Our target is a bacterial DUF433 domain-containing protein, with this sequence: MTDLRERITVEEGKGGGKPCIRVMRIRVMDILDMMAGGMAPEQILEDFPYLEREDITASLACAALAVNAPAHAIAVTPAA

We start from an antibody Fv, its heavy chain (HC) and light chain (LC) each numbered sequentially: VH: QVQLQETGGGLVQPGGSMKISCVTSGFDFSKEGMSWVRQSPGKGLEWVAEISPKRLSFTTYYAPSVKGRFTVSRDDSQNMVYLQMNNLRAEDTGIYYCAQTPVSSLALKYWGQGTTVTVSS VL: DIVLTQTPLTLPVSPGQRATISCRASQSLHEYQFNFLNWYQQKPGQPPKLLVHAASTLASGVPARFSGSGSGTDFTLTIHPVEPEDFATYYCQQVLSYEDTFGGGTKLEIK

In silico complex, binder last:
């Protein structure tokens, strides 16, 4: 089971203060952007041999949490 | 064959500005990071700045000694990397190398011959 | 920041012998089964040349007489046998933190 605190860091001055994979100058959004652009997890792990599959899983879990946070603040827009 | 060539060095007064450039060939520039490293007799080798490739969002990183004064950038259409240096100090004097930084190794794989920057009155 | 201490500062050796150069880090460079330590060779008037990355992976085109070893905080570059063209200064570099640092260098000299 992947614990986000074991793999994801947010540090001032590192990655612009955005969530990063703990040991690397690689942000969670970099992982997500590569996958959205068509890279398979296996290709990412080959290109970045210091990453583990759990880092990809942690990135997805981080994104899922971020998306769910806005979902709890639903704004009702009046129809006309 | 891989080639990297720095240009633009010279003499500049303290507080002045200078932009140095590095033109590259012989590798897929768009896929890899690029770094600036400087060397002086008193300080040895010192990493200065890095800019990631497009797939890592062109993210920039700076040594604490230069952050806020130096700006690294790249032009992938011309295979060039640049270092804009502002508010120069005597301790910025040295030979400035550009180097290719593959995302897979984080090593400084290919180096240019260097350009000398001298900050002196 | 991570401090790298190289020993010795100067290493006299005869061609044909073994040279062993040490790099010690102020904190572990080992994460996720990866060691974030590189080695470079520099001859006077030339830029550094990459020899080893990931502590033990030899860069392309580097002769097999060079090898890197170690993990965590203690790393070694070994040259065996030393050839005349190997007399140069050797630097280690850590890339674990985004504030990369280099060791102070070890000058390999002919004995």
């Amino acid at each position: 089971m992947t614990d986000l605190r074991e793999r994801i860091t947010v540090e001032e001055g590192k990655g612009g203060g955005k969530p990063c994979i703990r040991v690397m100058r690689i942000r969670v959004m970099d992982i997500l952007d590569m996958m959205a652009g068509g890279m398979a997890p296996e290709q990412i792990l080959e290109d970045f041999p210091y990453l583990e599959r759990e880092d990809i899983t942690a990135s997805l879990a981080c994104a899922a949490l971020a998306v769910n946070a806005p979902a709890h603040a639903i704004a009702v827009t009046p129809a006309a | 064959q891989v080639q990297l060539q720095e240009t633009g060095g010279g003499l500049v007064q303290p507080g002045g500005s200078m932009k140095i450039s590095c033109v590259t060939s012989g590798f897929d520039f768009s896929k890899e990071g690029m770094s600036w490293v400087r060397q002086s007799p008193g300080k040895g080798l010192e990493w200065v700045a890095e800019i990631s490739p497009k797939r890592l969002s062109f993210t920039t990183y700076y040594a604490p000694s230069v952050k806020g004064r130096f700006t690294v950038s790249r032009d992938d259409s011309q295979n060039m990397v640049y270092l804009q240096m502002n508010n120069l100090r005597a301790e910025d004097t040295g030979i400035y190398y550009c180097a290719q930084t593959p995302v897979s190794s984080l090593a400084l794989k290919y180096w240019g011959q260097g350009t000398t920057v001298t900050v002196s009155s | 920041d991570i401090v790298l201490t190289q020993t010795p500062l100067t290493l006299p050796v005869s061609p044909g012998q073994r040279a062993t150069i040490s790099c010690r880090a102020s904190q572990s460079l080992h994460e996720y089964q990866f060691n974030f330590l590189n080695w470079y060779q520099q001859k006077p008037g030339q830029p550094p040349k990459l020899l080893v990355h990931a502590a033990s992976t030899l860069a392309s085109g580097v002769p097999a007489r060079f090898s890197g070893s170690g993990s965590g905080t203690d790393f070694t570059l070994t040259i065996h046998p030393v050839e005349p063209e190997d007399f140069a200064t050797y630097y280690c570099q850590q890339v674990l933190s985004y504030e990369d640092t280099f060791g102070g260098g070890t000058k390999l000299e002919i004995k």

Every structure and every change in binding here is a computer's prediction, not a measurement.

The first variant swaps L to V at HC position 106 and D to E at LC position 100. Predicted binding places it below the current lead, our starting design. HC L106 rests against the target's Y50, and LC D100 forms a salt bridge with the target's R25. The variant has no reliable bound structure, so we can only suspect that side-chain length matters.

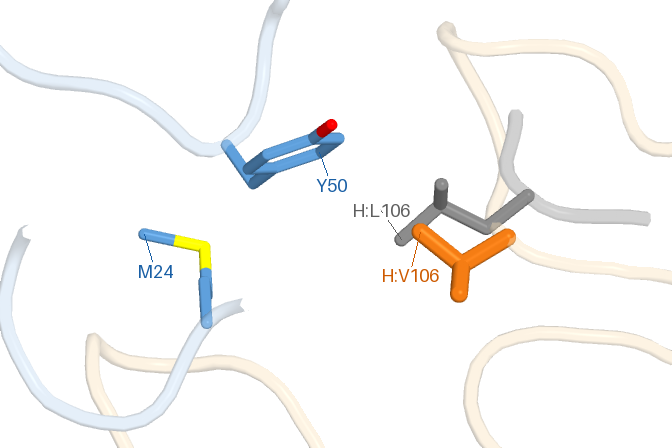
L to V at HC position 106 near target M24 and Y50, with the old side chain gray, the new one orange and the target's residues blue. Each close-up shows one of several predicted models, with close polar atoms joined by dashes; only those that persist from model to model count as bonds in the text.

Next come three HC swaps: S to A at position 57, S to T at 104 and L to G at 106. In simulations, this variant binds far less favorably. The model cannot place it with confidence, but alanine lacks the hydroxyl that hydrogen-bonds to target R27 and D30, and glycine leaves no side chain to cover target Y50.

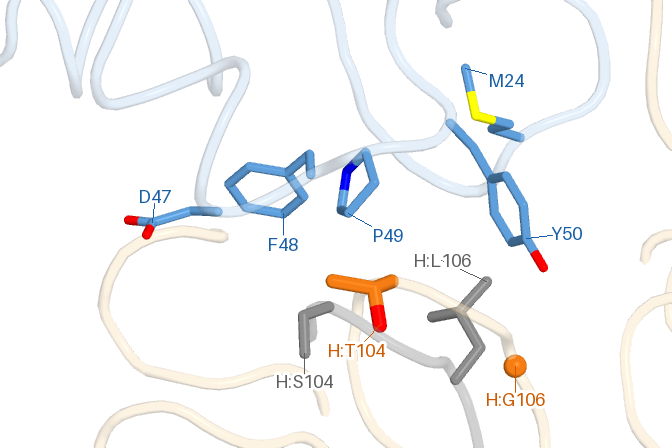
S to T at HC position 104 and L to G at 106, with target F48, P49 and Y50.

Now take T to N at HC position 59, S to G at HC 104 and Y to L at LC 32. Together they sharply reduce predicted affinity. The old HC residues only graze the target, whereas LC Y32 lies against its R7, R22 and E52. Leucine may suit that charged patch poorly, though we have no dependable structure to check.

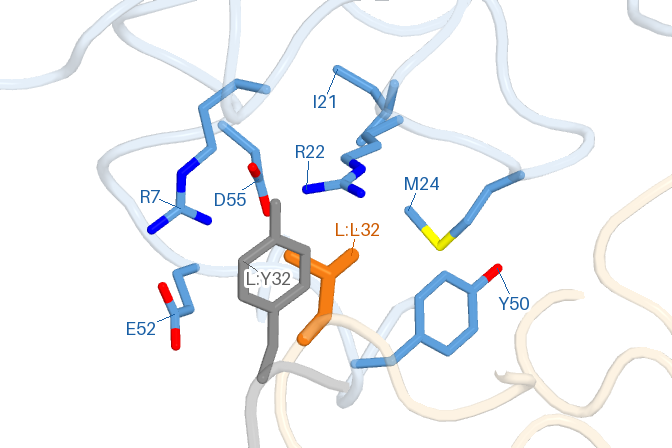
Y to L at LC position 32, with target R7, R22 and E52.

We try R to I at HC position 55, E to D at LC 31 and F to Y at LC 34. The prediction puts this variant about level with the current lead, which stays. HC position 55 gives up its salt bridge with target D47 for contact with target M34. LC D31 gains a salt bridge with target R22, and LC Y34 covers target P49 and Y50. Gains and losses may cancel.

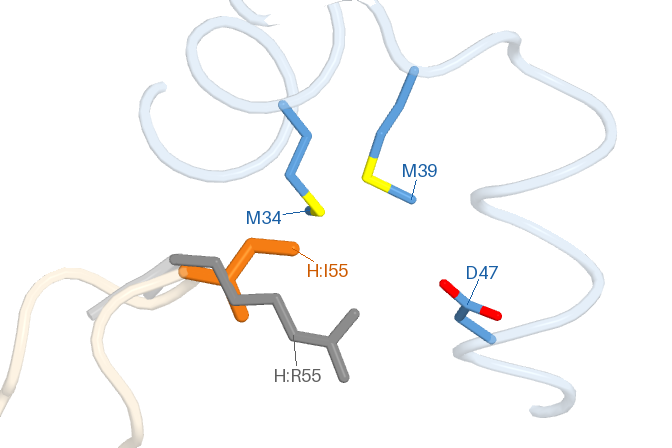
R to I at HC position 55, with target M34, M39 and D47.

E to D at LC position 31 returns, with L to G at LC 96. The modelled complex is more favorable, and this variant becomes the current lead. The shorter acid again leaves target V23 to pair with R22. Glycine gives up most of leucine's contact with V23, while LC Y98 gains a hydrogen bond to the target's G13 backbone. The salt bridge plausibly helps, but we cannot separate the swaps.

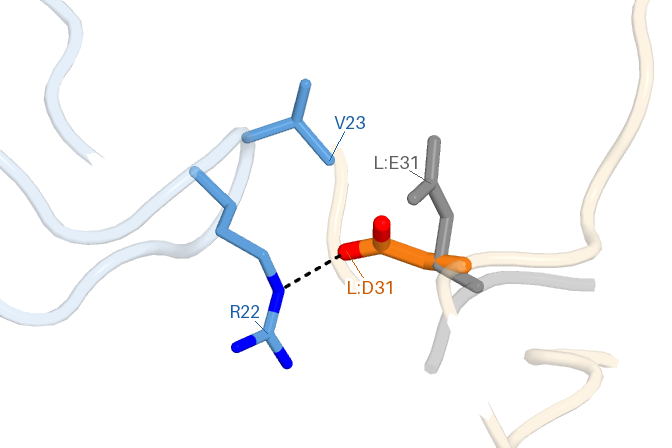
E to D at LC position 31, with target R22 and V23.

Carrying both forward, we add S to T at HC position 57, V to F at HC 103 and S to K at LC 97. Predicted affinity falls. HC T57 reaches target R27 but no longer D30. HC F103 still meets target F48 but loses the backbone hydrogen bond to Y50, and LC K97 trades its backbone bond to target R25 for contact with V23. The extra bulk seems to cost hydrogen bonds.

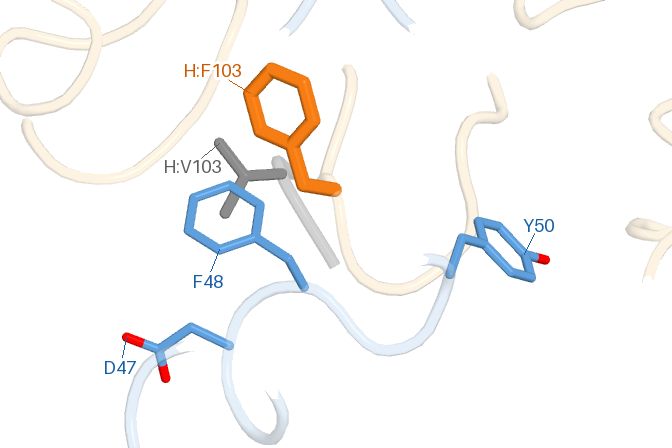
V to F at HC position 103, with target D47, F48 and Y50.

Consider L to V at HC position 106, Y to E at LC 98 and E to D at LC 99. The calculation ranks this below the current lead. HC V106 still touches target Y50, and LC position 99 remains peripheral. LC E98 keeps contact with target K14 but loses G13. The contacts don't single out a cause.

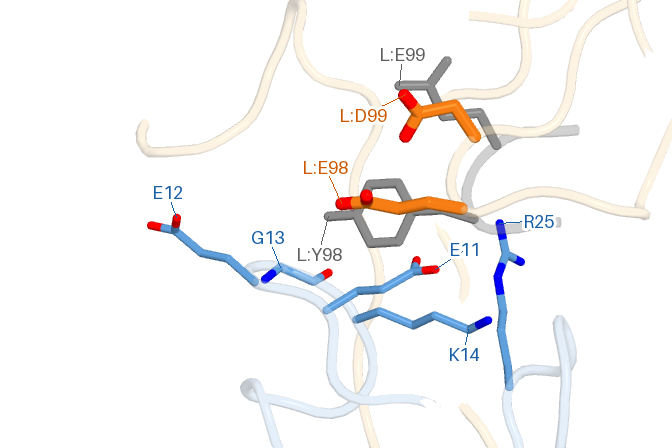
Y to E at LC position 98 and E to D at 99, with target G13, K14 and R25.

The next variant has L to E at HC position 56 and S to Y at HC 104. Simulated binding is much less favorable, and no trustworthy structure emerges. HC L56 sits against target D30 and F48, so glutamate could bring an acid up to an acid. Tyrosine might also crowd the target's loop around P49.

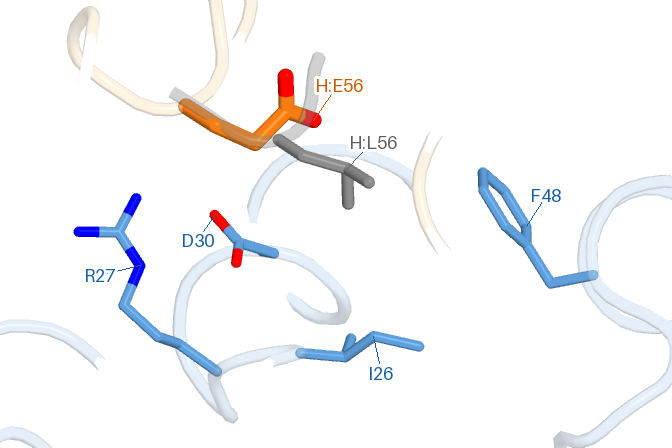
L to E at HC position 56, with target I26, R27, D30 and F48.

Here we swap S to T at HC position 104, L to D at HC 106 and D to N at LC 100. These are predicted to reduce affinity. HC T104 gains contact with target P49, but HC D106 lets go of target Y50, and HC V103 loses its backbone bond there. Uncharged LC N100 cannot keep the salt bridge with target R25. Both patches appear to lose the chemistry they prefer.

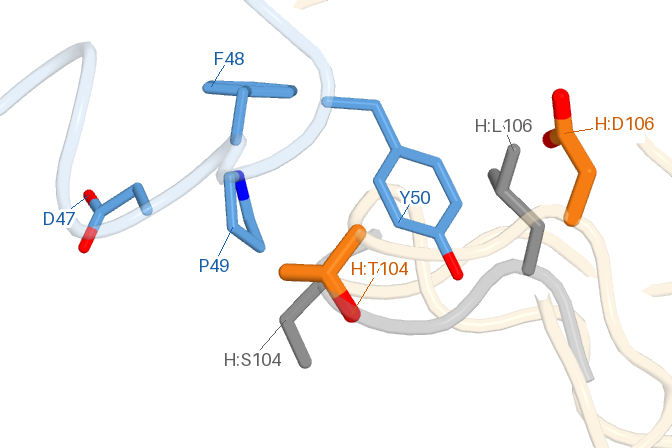
S to T at HC position 104 and L to D at 106, with target F48, P49 and Y50.

Then come R to F at HC position 55, L to R at HC 56 and Y to F at LC 98. The model places this variant below the current lead. HC R56 gains a salt bridge with target D30, but HC S57 loses its bond to that same acid, and HC F55 abandons target D47 for M34 and F48. LC F98 touches more of the target yet lacks the hydroxyl for its G13. New contacts apparently do not repay those displaced.

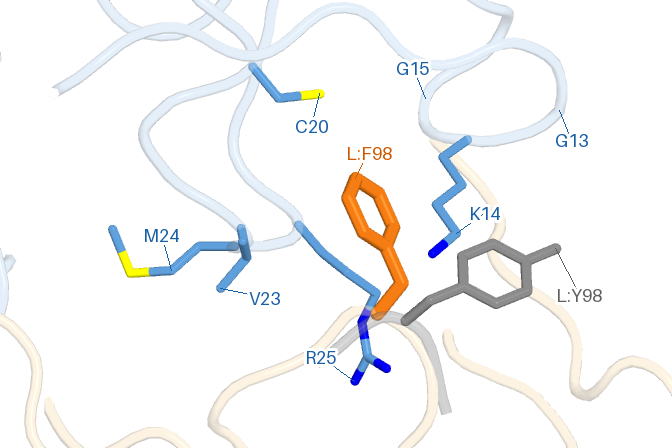
Y to F at LC position 98, with target G13, K14, V23, M24 and R25.

We turn to R to M at HC position 55, L to Q at HC 56 and F to L at LC 34. In simulations, binding is far less favorable. The structure is too uncertain to read, but the swaps remove the charge facing target D47, the nonpolar side chain on F48 and the ring against P49 and Y50.

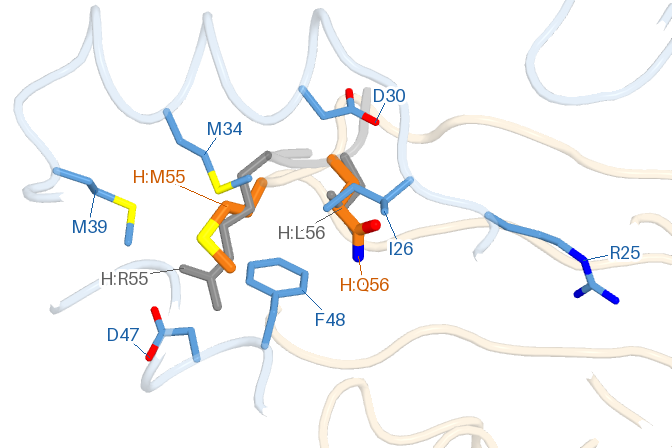
R to M at HC position 55 and L to Q at 56, with target D30, D47 and F48.

Within the first LC loop, we swap D to R at position 31, Y to Q at 32 and F to M at 34. Expected affinity drops. LC R31 cannot pair with the like-charged target R22, LC Q32 loses target R7, and LC M34 keeps target Y50 but loses P49. Across the interface, HC S57 also loses its hydrogen bonds, suggesting that the whole Fv shifts.

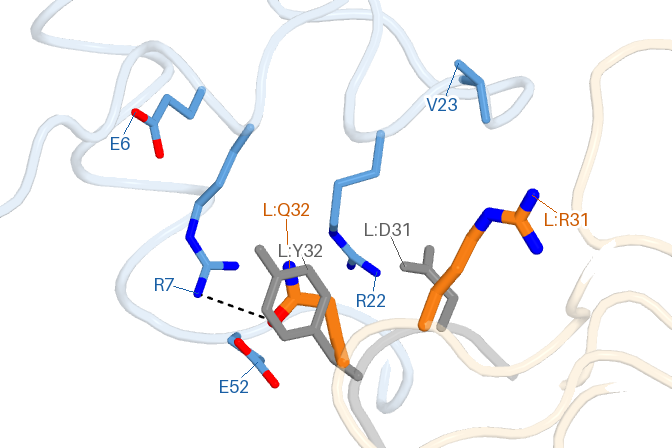
D to R at LC position 31 and Y to Q at 32, with target R7, R22 and E52.

Now we pair Q to D at LC position 33 with Y to E at LC 98. The prediction is roughly level, so the current lead stays. LC D33 sits near the like-charged target E52, while LC E98 hydrogen-bonds to the target's G15 backbone in place of G13. Tyrosine therefore looks dispensable at position 98.

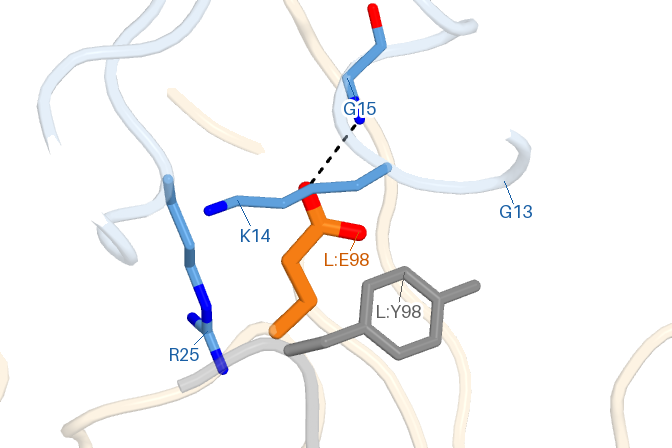
Y to E at LC position 98, with target G13, K14, G15 and R25.

Another variant combines L to R at HC position 106 with F to V at LC 34. Its simulated binding is much less favorable, with no convincing placement on the target. Both original residues lie against target Y50, so adding a charge and removing a ring probably undermines that nonpolar cluster.

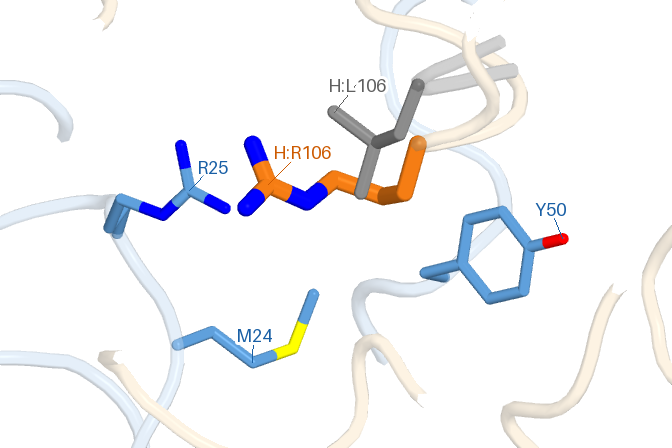
L to R at HC position 106, with target M24, R25 and Y50.

Staying in the LC, we take F to W at position 34, S to G at 97 and Y to N at 98. These enhance predicted affinity, and all three go forward in the current lead. LC W34 offers a broader ring to target P49 and Y50, and LC N98 keeps contact with target K14. LC G97 retains its backbone bond to target R25, and LC G96 gains one. Glycine's flexibility may help the loop settle, though no swap is tested alone.

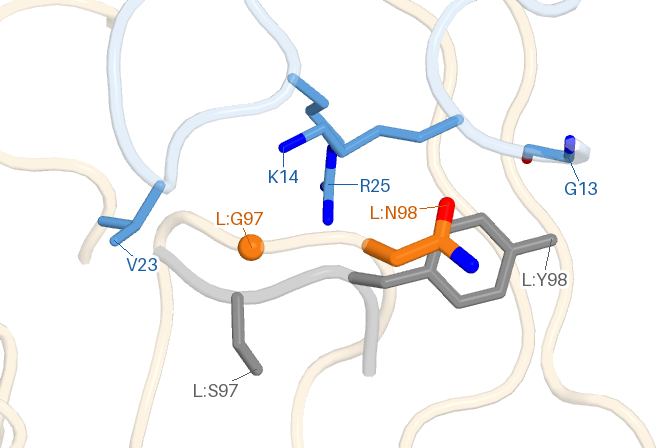
S to G at LC position 97 and Y to N at 98, with target K14, V23 and R25.

Next are Y to K at LC position 32 and G to Y at LC 96. The calculation places this variant above the current lead, and it takes over. LC K32 keeps contact with target R22 and E52 and adds a salt bridge with E6, perhaps outweighing repulsion from nearby R7. LC Y96 trades the backbone bond to target R25 for side-chain contact with V23. Either swap could be responsible.

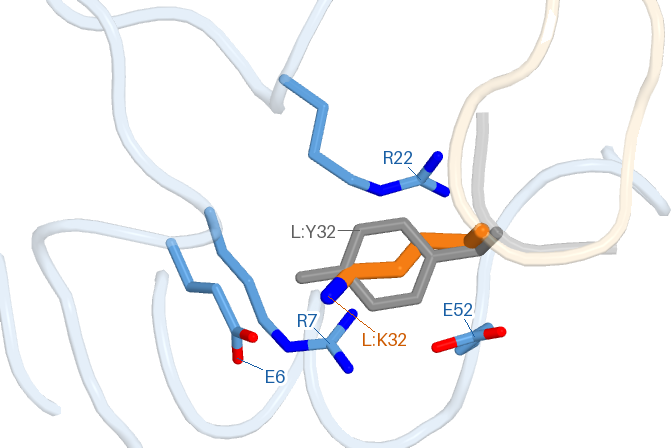
Y to K at LC position 32, with target E6, R7, R22 and E52.

We then swap G to L at LC position 97 and E to M at LC 99. The modelled variant binds less favorably. LC L97 adds side-chain contact with target V23 but loses the backbone bond to R25, while position 99 stays marginal. As with lysine earlier, a large side chain at 97 seems to disturb that bond.

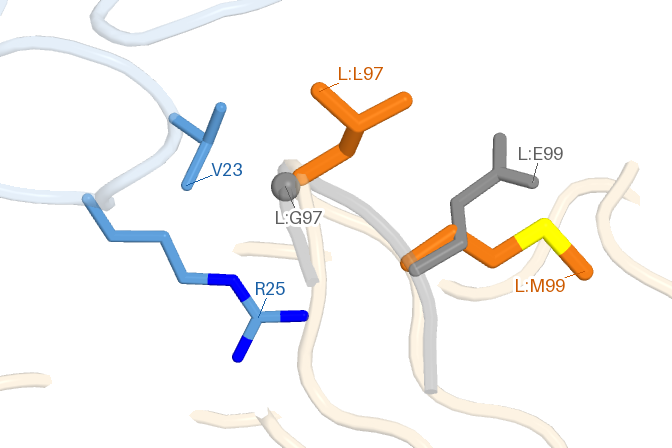
G to L at LC position 97 and E to M at 99, with target V23 and R25.

Our best design, predicted to bind far better than the start, keeps the original HC and carries LC D31, K32, W34, Y96, G97 and N98: VH: QVQLQETGGGLVQPGGSMKISCVTSGFDFSKEGMSWVRQSPGKGLEWVAEISPKRLSFTTYYAPSVKGRFTVSRDDSQNMVYLQMNNLRAEDTGIYYCAQTPVSSLALKYWGQGTTVTVSS VL: DIVLTQTPLTLPVSPGQRATISCRASQSLHDKQWNFLNWYQQKPGQPPKLLVHAASTLASGVPARFSGSGSGTDFTLTIHPVEPEDFATYYCQQVYGNEDTFGGGTKLEIK

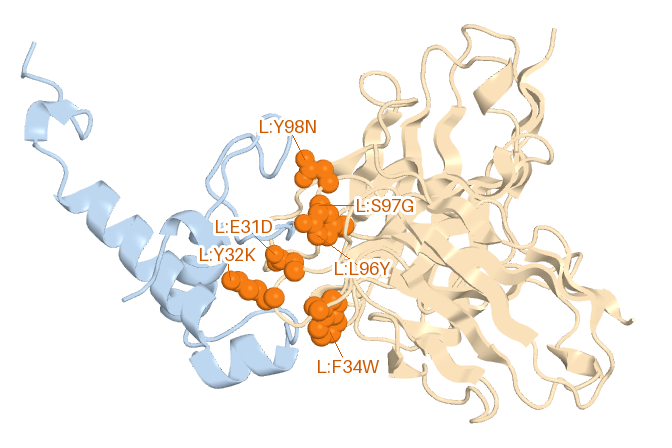
The final complex, with the target pale blue, the binder pale orange and the changed side chains as orange spheres.

So what does this target want? Remembering that the swaps always come in groups, the predictions favor a nonpolar cluster around its F48, P49 and Y50, supplied by HC L56, V103 and L106 and by aromatic rings at LC 34 and 36. Around that, they favor matched charges: HC E50 and LC D100 for target R25, LC D31 for target R22, LC K32 for target E6, and, less strictly, HC R55 for target D47. They also favor serine at HC 57 for target R27 and D30, and a small residue at LC 97 whose backbone can reach target R25.

They argue against shrinking or charging HC L106, making HC L56 polar, removing the ring at LC 34, putting a positive charge at LC 31, and adding bulk at the expense of a hydrogen bond.